Interviewer: What chemical problem does this site on the YbgC/FadM family acyl-CoA thioesterase from Eubacteriales pose for a nanobody?

Designer: Its strands expose acidic and basic side chains close together, beside nonpolar patches and both ends of the chain. A binder charge that attracts one residue may repel its neighbour. All structures and binding outcomes here are computed, and none has been measured.

Interviewer: The target sequence is: MEIKPYLRRPQFYETDGMSIIWHGNYVRWMEEARTDFMDQLGFPYSRAVEAGIDFALTDISCKYRAMTRFGEELAITVFIRRLSPAKLELGYEMREASTGELKAEGTSGHFFYDRAKGRPVALKKALPEVYRLLEALTTPD

The starting nanobody is: QLQLVESGGGLVQAGGSMRLSCAASRNIINRDMGWHRQAPGKQRELVAKIFGNFTVYADSVKGRFTISRDNTKNTVYLQMNSLKVEDTAVYYCAAKLRRTKRDYWGQGTQVTVSS

Modelled complex:
Amino acid sequence: MEIKPYLRRPQFYETDGMSIIWHGNYVRWMEEARTDFMDQLGFPYSRAVEAGIDFALTDISCKYRAMTRFGEELAITVFIRRLSPAKLELGYEMREASTGELKAEGTSGHFFYDRAKGRPVALKKALPEVYRLLEALTTPD
Amino acid sequence: QLQLVESGGGLVQAGGSMRLSCAASRNIINRDMGWHRQAPGKQRELVAKIFGNFTVYADSVKGRFTISRDNTKNTVYLQMNSLKVEDTAVYYCAAKLRRTKRDYWGQGTQVTVSS
Repeated sequence: MEIKPYLRRPQFYETDGMSIIWHGNYVRWMEEARTDFMDQLGFPYSRAVEAGIDFALTDISCKYRAMTRFGEELAITVFIRRLSPAKLELGYEMREASTGELKAEGTSGHFFYDRAKGRPVALKKALPEVYRLLEALTTPD
Repeated sequence: QLQLVESGGGLVQAGGSMRLSCAASRNIINRDMGWHRQAPGKQRELVAKIFGNFTVYADSVKGRFTISRDNTKNTVYLQMNSLKVEDTAVYYCAAKLRRTKRDYWGQGTQVTVSS
């Protein structure tokens, strides 16, 4: 399965008023890209909600490599850094689409929560098809 | 391990065309792939890169070179048109595995452009 980058065109309201993108927007863009990633897998968050499983965020990080300006367009690649039965760590590379310049990179950590039982669950057990889709995206050396 | 083997290089007259191929020993879906070159006495430089459905080119080759890939054949191509003597170099196929950030390089193929 091929995963395409999420394409994001910064809007003027996302600037600091001087055409530079305010740094907090990168966290929002990571969430948008993560949502798009799950959509491309055929498991949108609405299906997780129907199954009663929350994808809980434990941590998120962003390293800023270069300024993003209004008028630029970002291609955000989402990839799996680590996968275990109970945990998922995602990586993000945010590049200007026309030049390939790396603007930012990030990570996010996740665990899975059974809403009805009120406790964490292993993804492999709760949603085994989703786990297999994610596992297929972990590329060996 | 991922192995990359370039082919298609050789001698060509200025103004001519040539297509390089890079065969990968493993699946290249969801990998960043690219071509670099190194001319005699110069540093290795990026020529073209493909990541997802996006392509990037060095300014010196824009409009003349095209990178593409065939995921079913695990092969990356570099179509080189309107070749110049300045394009003479060893051309290397490269791949990057995002999870480990490990780079893989082919052995290179010589391209020589004669006037």

Numbering runs sequentially along each chain, without an antibody scheme. Should the binder replacement Arg98Pro, in CDR3, go into the affinity-maturation round?

Designer: Optional; predicted binding seems unaffected. Arginine rests against target Thr77 and Phe79. With proline the pose shifts: the ring meets target Phe79, Arg81 and Thr139, and its backbone hydrogen-bonds to Arg81. CDR1 loses contacts with the target's N-terminus, perhaps cancelling those gains. The start remains the working design.

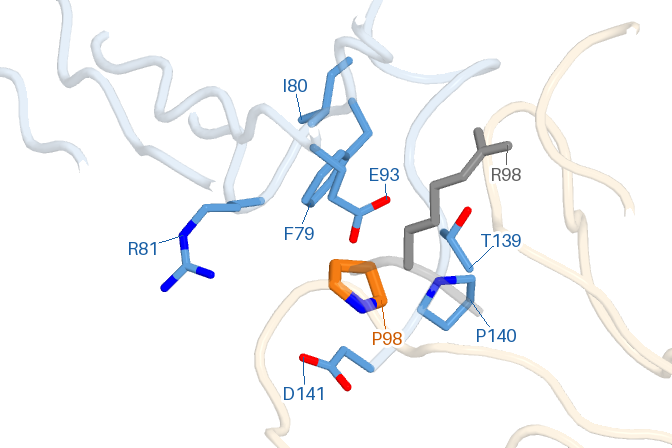
Arg98Pro near target Phe79, Arg81 and Thr139, with the old side chain gray, the new one orange and target residues blue. Throughout, dashed lines are the polar contacts of just the one model drawn; a bond that most other predictions lack is treated as absent in the text.

Interviewer: Say we engineer Lys101Arg into CDR3. Gain, loss, or no real change?

Designer: No real change is predicted, so lysine stays. Either base forms a salt bridge with target Glu105. Elsewhere, binder Arg98 gains contact with target Glu93, while CDR3 gives up some contacts with the target's C-terminal tail.

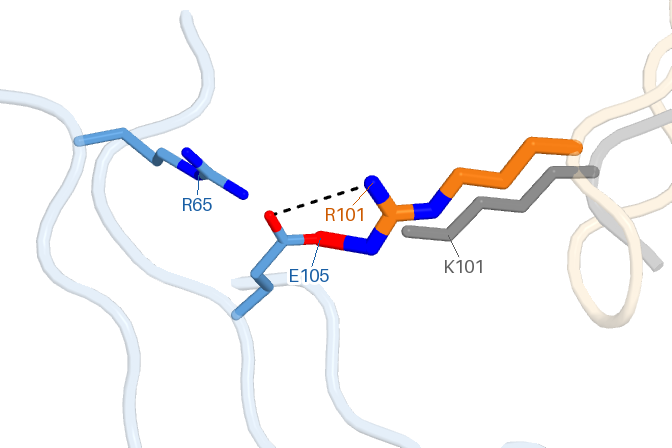
Lys101Arg beside target Arg65 and Glu105.

Interviewer: Weaker or stronger: the binder with Lys96Arg in CDR3?

Designer: Stronger in the prediction, and this becomes the working design. Both residues pair with target Glu93 while close to the positive Arg95, so the local contacts don't explain the gain, though arginine's broad charged group may fit better. At the target's tail, binder Arg31 meets Thr139, and binder Arg99 takes over from Arg102 and Tyr104 in bonding to target Asp141.

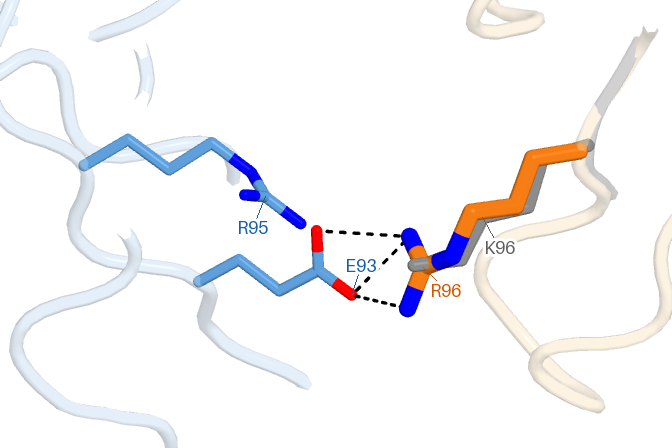
Lys96Arg beside target Glu93 and Arg95.

Interviewer: Should Asp32Ile in CDR1 and Asn53Glu in CDR2 go forward together?

Designer: No; they seem to undermine predicted binding severely. In the working design, Asp32 lies near target Glu93, and Asn53 grazes target Lys4 and Pro5. The variant cannot be placed reliably on the target, so there are no new contacts to interpret, and neither replacement can be blamed alone.

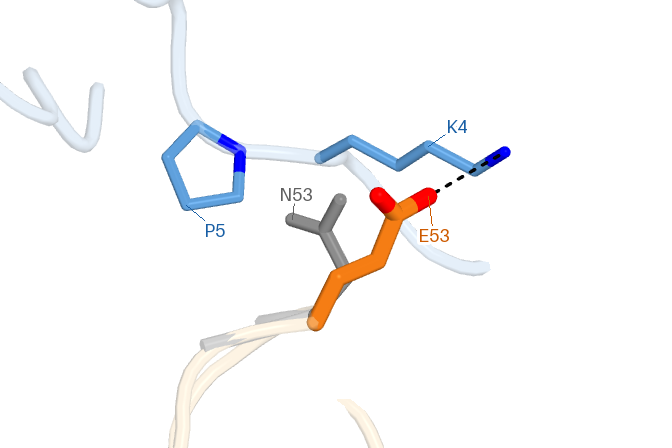
Asn53Glu with target Lys4 and Pro5.

Interviewer: Suppose we introduce only Asn53Trp. Gain, loss, or little change?

Designer: A large predicted loss, with no dependable pose. Asparagine only brushes the target's N-terminal stretch, but light contact need not mean spare room. Tryptophan may simply be too bulky there.

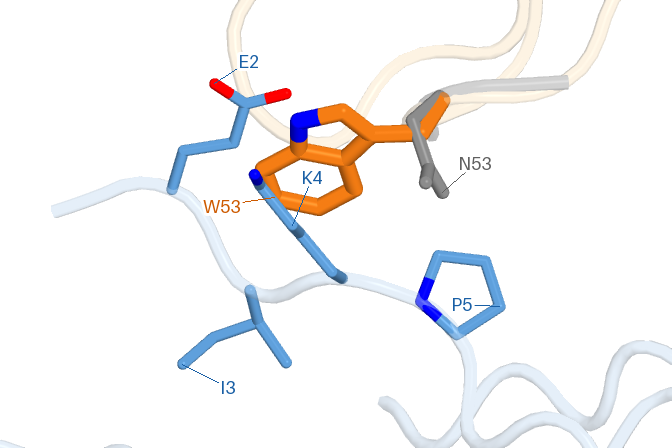
Asn53Trp laid onto the earlier design's pose, near target Glu2, Ile3, Lys4 and Pro5.

Interviewer: Weaker or stronger with Arg26Tyr in CDR1 plus Arg96Leu?

Designer: Far weaker, as modelled. Position 26 trades a hydrogen bond to the backbone of target Asp141 for packing against Pro140. Leucine cannot keep the salt bridge to target Glu93, although binder Arg98 picks it up, and framework Arg69 loses its bridge to target Glu2. Either replacement could be responsible.

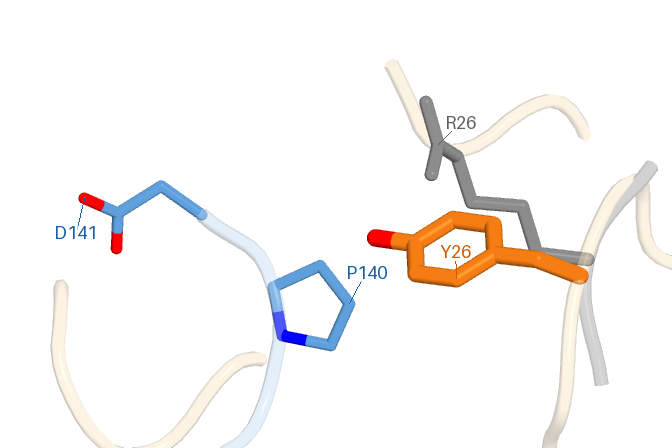
Arg26Tyr beside target Pro140 and Asp141.

Interviewer: Does Phe54Val, in CDR2, belong in the maturation round?

Designer: Yes; it seems to boost computed binding, and it joins Arg96 in the working design. Phenylalanine lies against target Pro5, Leu7, Ala75 and Ala97, which valine only skims. However, binder Phe51 now reaches target Pro5, and binder Asp32 forms a salt bridge with target Arg95. The smaller side chain may let its neighbours settle closer, outweighing some lost CDR1 contacts with the tail.

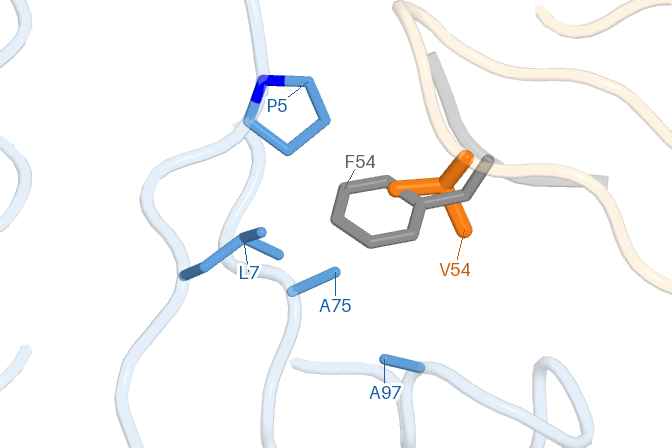
Phe54Val with target Pro5, Leu7, Ala75 and Ala97.

Interviewer: Say we put Phe51Ile into the same loop. Gain, loss, or no real change?

Designer: A predicted loss. The ring sits against target Pro5, Ala75 and Arg95, whereas isoleucine hardly reaches the surface, and the bridge from binder Asp32 to Arg95 disappears. A flat aromatic face can lie against both nonpolar groups and arginine, which probably suits this spot.

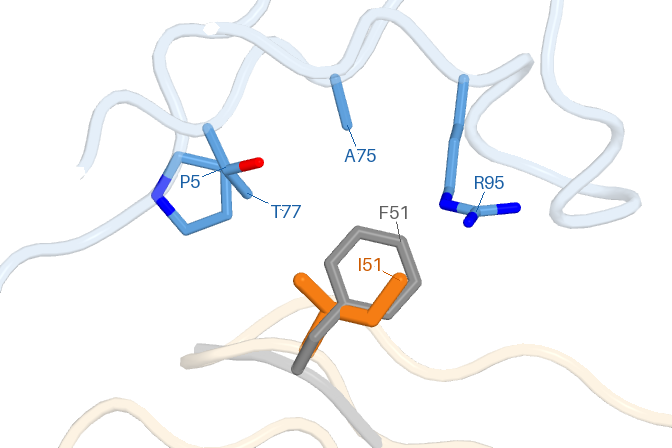
Phe51Ile with target Pro5, Ala75, Thr77 and Arg95.

Interviewer: Weaker or stronger: the binder with Arg96Glu?

Designer: Weaker, by prediction. Glutamate might in principle pair with target Arg95, but no such bridge appears. Instead, attraction to target Glu93 gives way to two negative charges side by side, the likely cost.

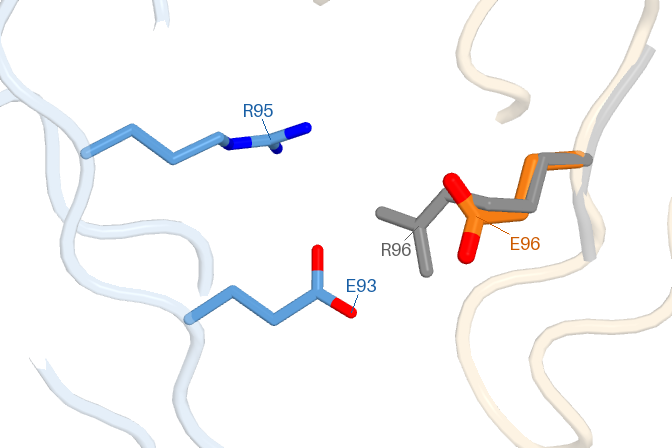
Arg96Glu beside target Glu93 and Arg95.

Interviewer: Should Asp32Gly be carried forward?

Designer: No; it appears to weaken modelled binding. Glycine removes an acid from near target Glu93, but also removes the salt bridge to target Arg95 and makes no lasting contact itself. Binder Arg98 gains a bridge to Glu93, apparently without making up the difference. A more flexible loop could also contribute.

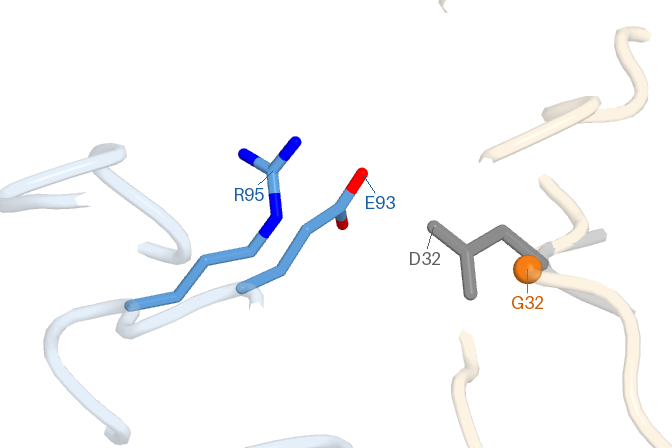
Asp32Gly beside target Glu93 and Arg95.

Interviewer: Say we engineer in Asn53Tyr. Does binding gain, lose, or hold?

Designer: It is predicted to lose heavily. Tyrosine makes fuller contact with target Lys4 than asparagine does, yet binder Phe51 leaves target Pro5 and binder Asp32 parts from target Arg95. As with tryptophan, bulk here may keep the neighbouring residues from seating.

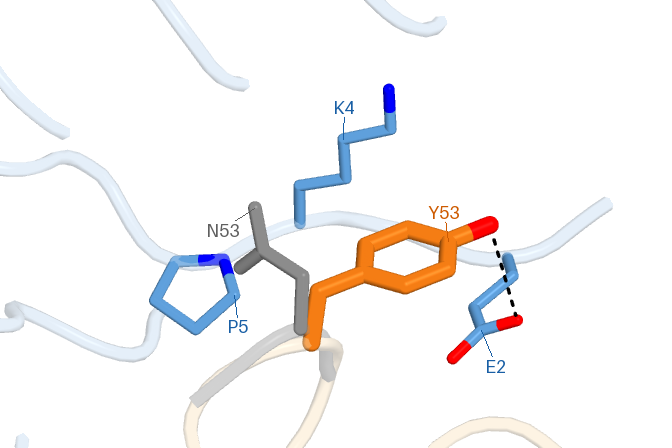
Asn53Tyr near target Glu2, Lys4 and Pro5.

Interviewer: Weaker or stronger with Val56Gln in CDR2 and Lys101Arg together?

Designer: Much weaker in the prediction, which finds no trustworthy pose. Val56 normally rests on target Thr99 and Gly100, where a longer, polar glutamine may fit poorly. Lys101Arg alone keeps its bridge to target Glu105 and is neutral in the starting design, so suspicion falls on glutamine, though the background differs.

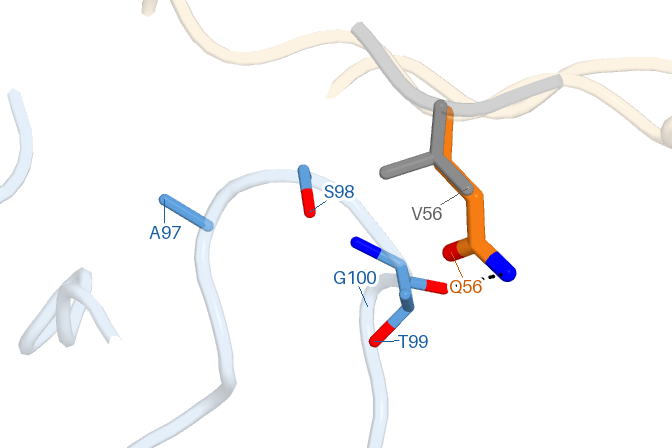
Val56Gln beside target Ala97, Ser98, Thr99 and Gly100.

Interviewer: Should the CDR3 pair Leu97Ser and Arg98Pro go into the round?

Designer: Yes; together they are expected to boost binding, and both enter the working design. Serine largely gives up leucine's contact with target Asp141. Proline keeps target Phe79, drops Thr77 and removes a positive charge near target Arg95. Binder Arg31 and Thr100 now bond to Asp141, and binder Lys101 adds a salt bridge to target Glu93, suggesting a rearranged loop. Proline alone is neutral in the starting design and serine is never tried alone, so the credit belongs to the pair.

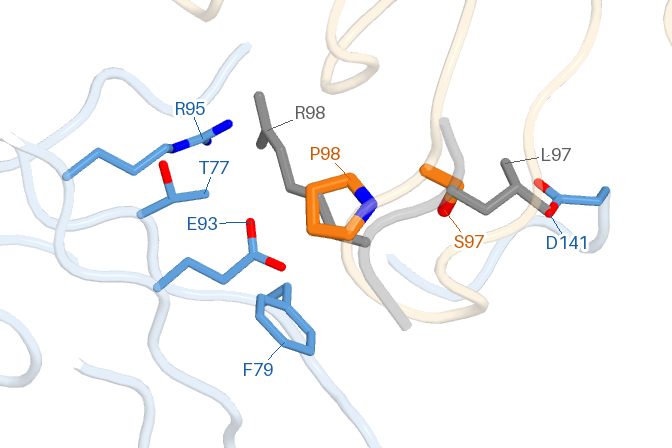
Leu97Ser and Arg98Pro with target Thr77, Phe79, Glu93, Arg95 and Asp141.

Interviewer: Suppose we add Arg96Pro. Gain, loss, or no real change?

Designer: A large computed loss. The salt bridge from this position to target Glu93 goes, and proline finds no stable partner. Binder Val54, Asn71 and Thr100 also lose their respective contacts with target Pro5, Glu2 and Asp141. Besides removing the charge, proline may distort CDR3.

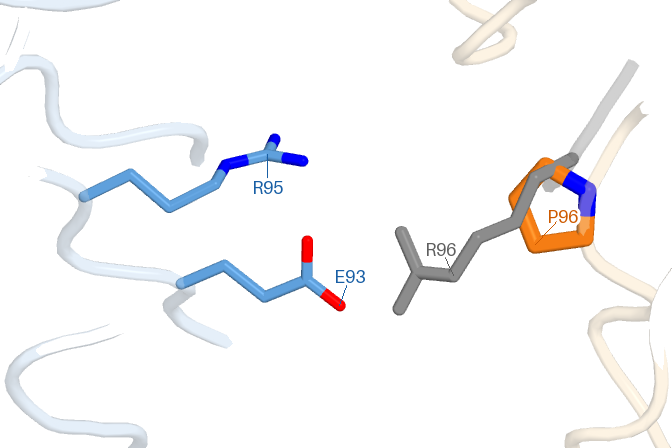
Arg96Pro beside target Glu93 and Arg95.

Interviewer: Weaker or stronger with Asn30Asp in CDR1 and Lys101Glu?

Designer: Far weaker, the prediction says. Asn30 hydrogen-bonds to the backbone of target Met1 and Ile3, while aspartate merely grazes target Leu137. Reversing the charge at 101 forfeits the bridges to target Glu93 and Glu105. Both losses plausibly matter, but their shares can't be separated.

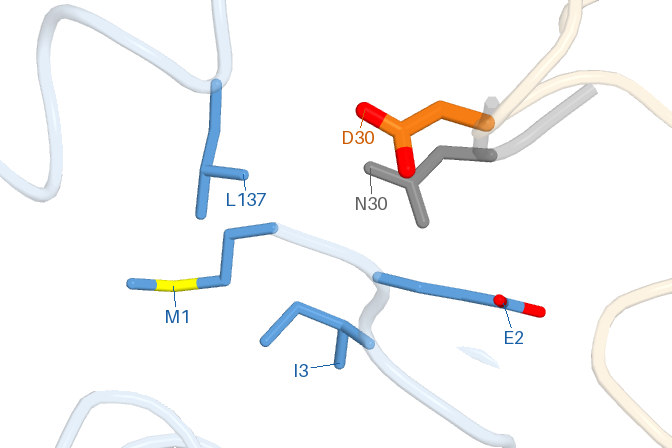
Asn30Asp with target Met1, Glu2, Ile3 and Leu137.

Interviewer: Should Phe51Ile go forward in combination with Tyr104Asn in CDR3?

Designer: No; predicted binding falls sharply, and no reliable arrangement emerges. The pair removes one ring from target Pro5, Ala75 and Arg95 and another from target Asp141. Phe51Ile is already unfavorable alone in an earlier working design, so the tyrosine's own contribution is uncertain.

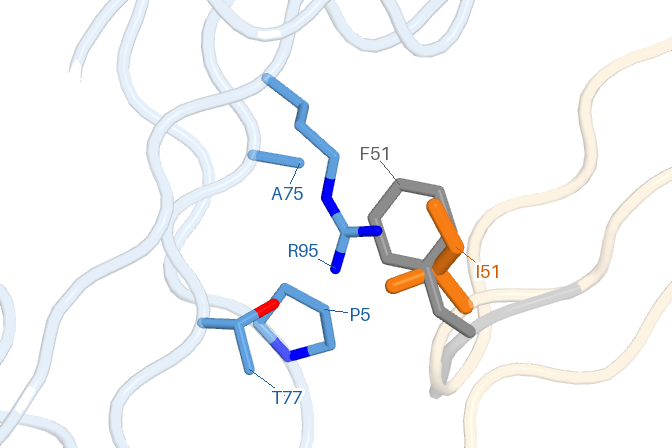
Phe51Ile laid onto the earlier design's pose, with target Pro5, Ala75, Thr77 and Arg95.

Interviewer: Say we engineer Arg96Lys and Arg99Val into CDR3. Gain, loss, or neither?

Designer: A modelled loss. Lysine fails to hold target Glu93 here. Arg99 stretches across target Phe79, Ile80 and Arg81, whereas valine reaches only Phe79, and binder Arg31 loses its bridge to target Asp141. This agrees with the earlier preference for arginine at 96, but leaves valine's separate effect unknown.

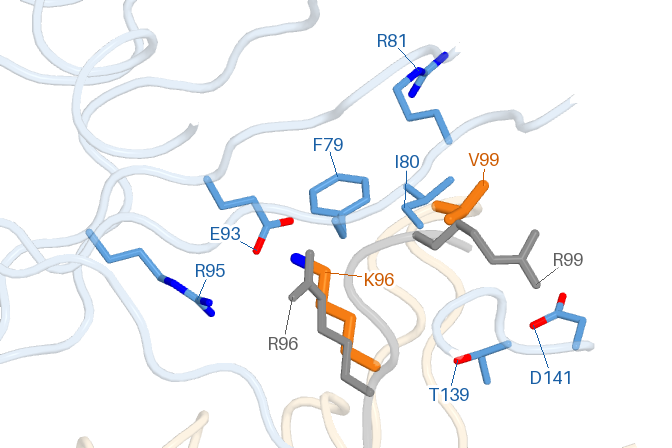
Arg96Lys and Arg99Val with target Phe79, Ile80, Arg81, Glu93 and Arg95.

Interviewer: Weaker or stronger: the binder with Val54Ile?

Designer: Neither, as predicted, so valine stays. In the working design it now packs against target Pro5 and Ala97, while isoleucine meets target Leu7, Ala75 and Ala97. That looks like an even exchange of nonpolar contacts.

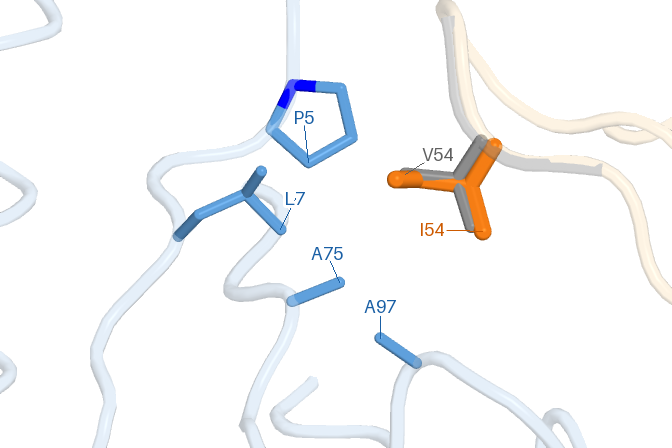
Val54Ile with target Pro5, Leu7, Ala75 and Ala97.

Interviewer: Which design ranks highest overall?

Designer: The one carrying Phe54Val, Lys96Arg, Leu97Ser and Arg98Pro. Its predicted binding is far better than the start's, and its interface is modelled with confidence.

Its sequence is: QLQLVESGGGLVQAGGSMRLSCAASRNIINRDMGWHRQAPGKQRELVAKIFGNVTVYADSVKGRFTISRDNTKNTVYLQMNSLKVEDTAVYYCAARSPRTKRDYWGQGTQVTVSS

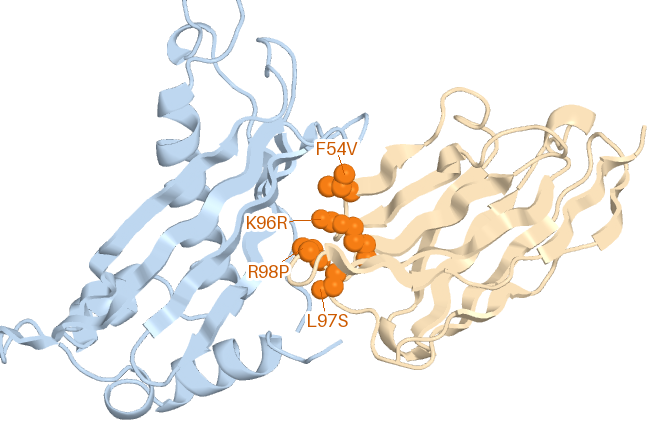
The whole final complex, with the target pale blue, the binder pale orange and side chains that differ from the start as orange spheres.

Interviewer: What does this target want from a binder?

Designer: The predictions favor matched charges across the target's strands: binder Arg96 against Glu93, a base at binder position 101 near Glu105, and binder Asp32 against Arg95. In CDR2 they favor an aromatic ring at 51, a compact asparagine at 53, and valine or isoleucine at 54, with Val56 retained against target Thr99.

In CDR3, the favored design pairs Ser97 with Pro98, and lays that proline and the long Arg99 against target Phe79. It also holds both ends of the target: binder Asn30, Arg69 and Asn71 make polar contacts with the N-terminus, while binder Arg31, Thr100 and Tyr104 gather around target Asp141.

The predictions argue against large aromatics at binder position 53, giving up the ring at 51, removing the acid at 32, and placing an acid or proline at 96. They favor side chains that leave the surrounding contacts intact, even over those that touch more of the target themselves.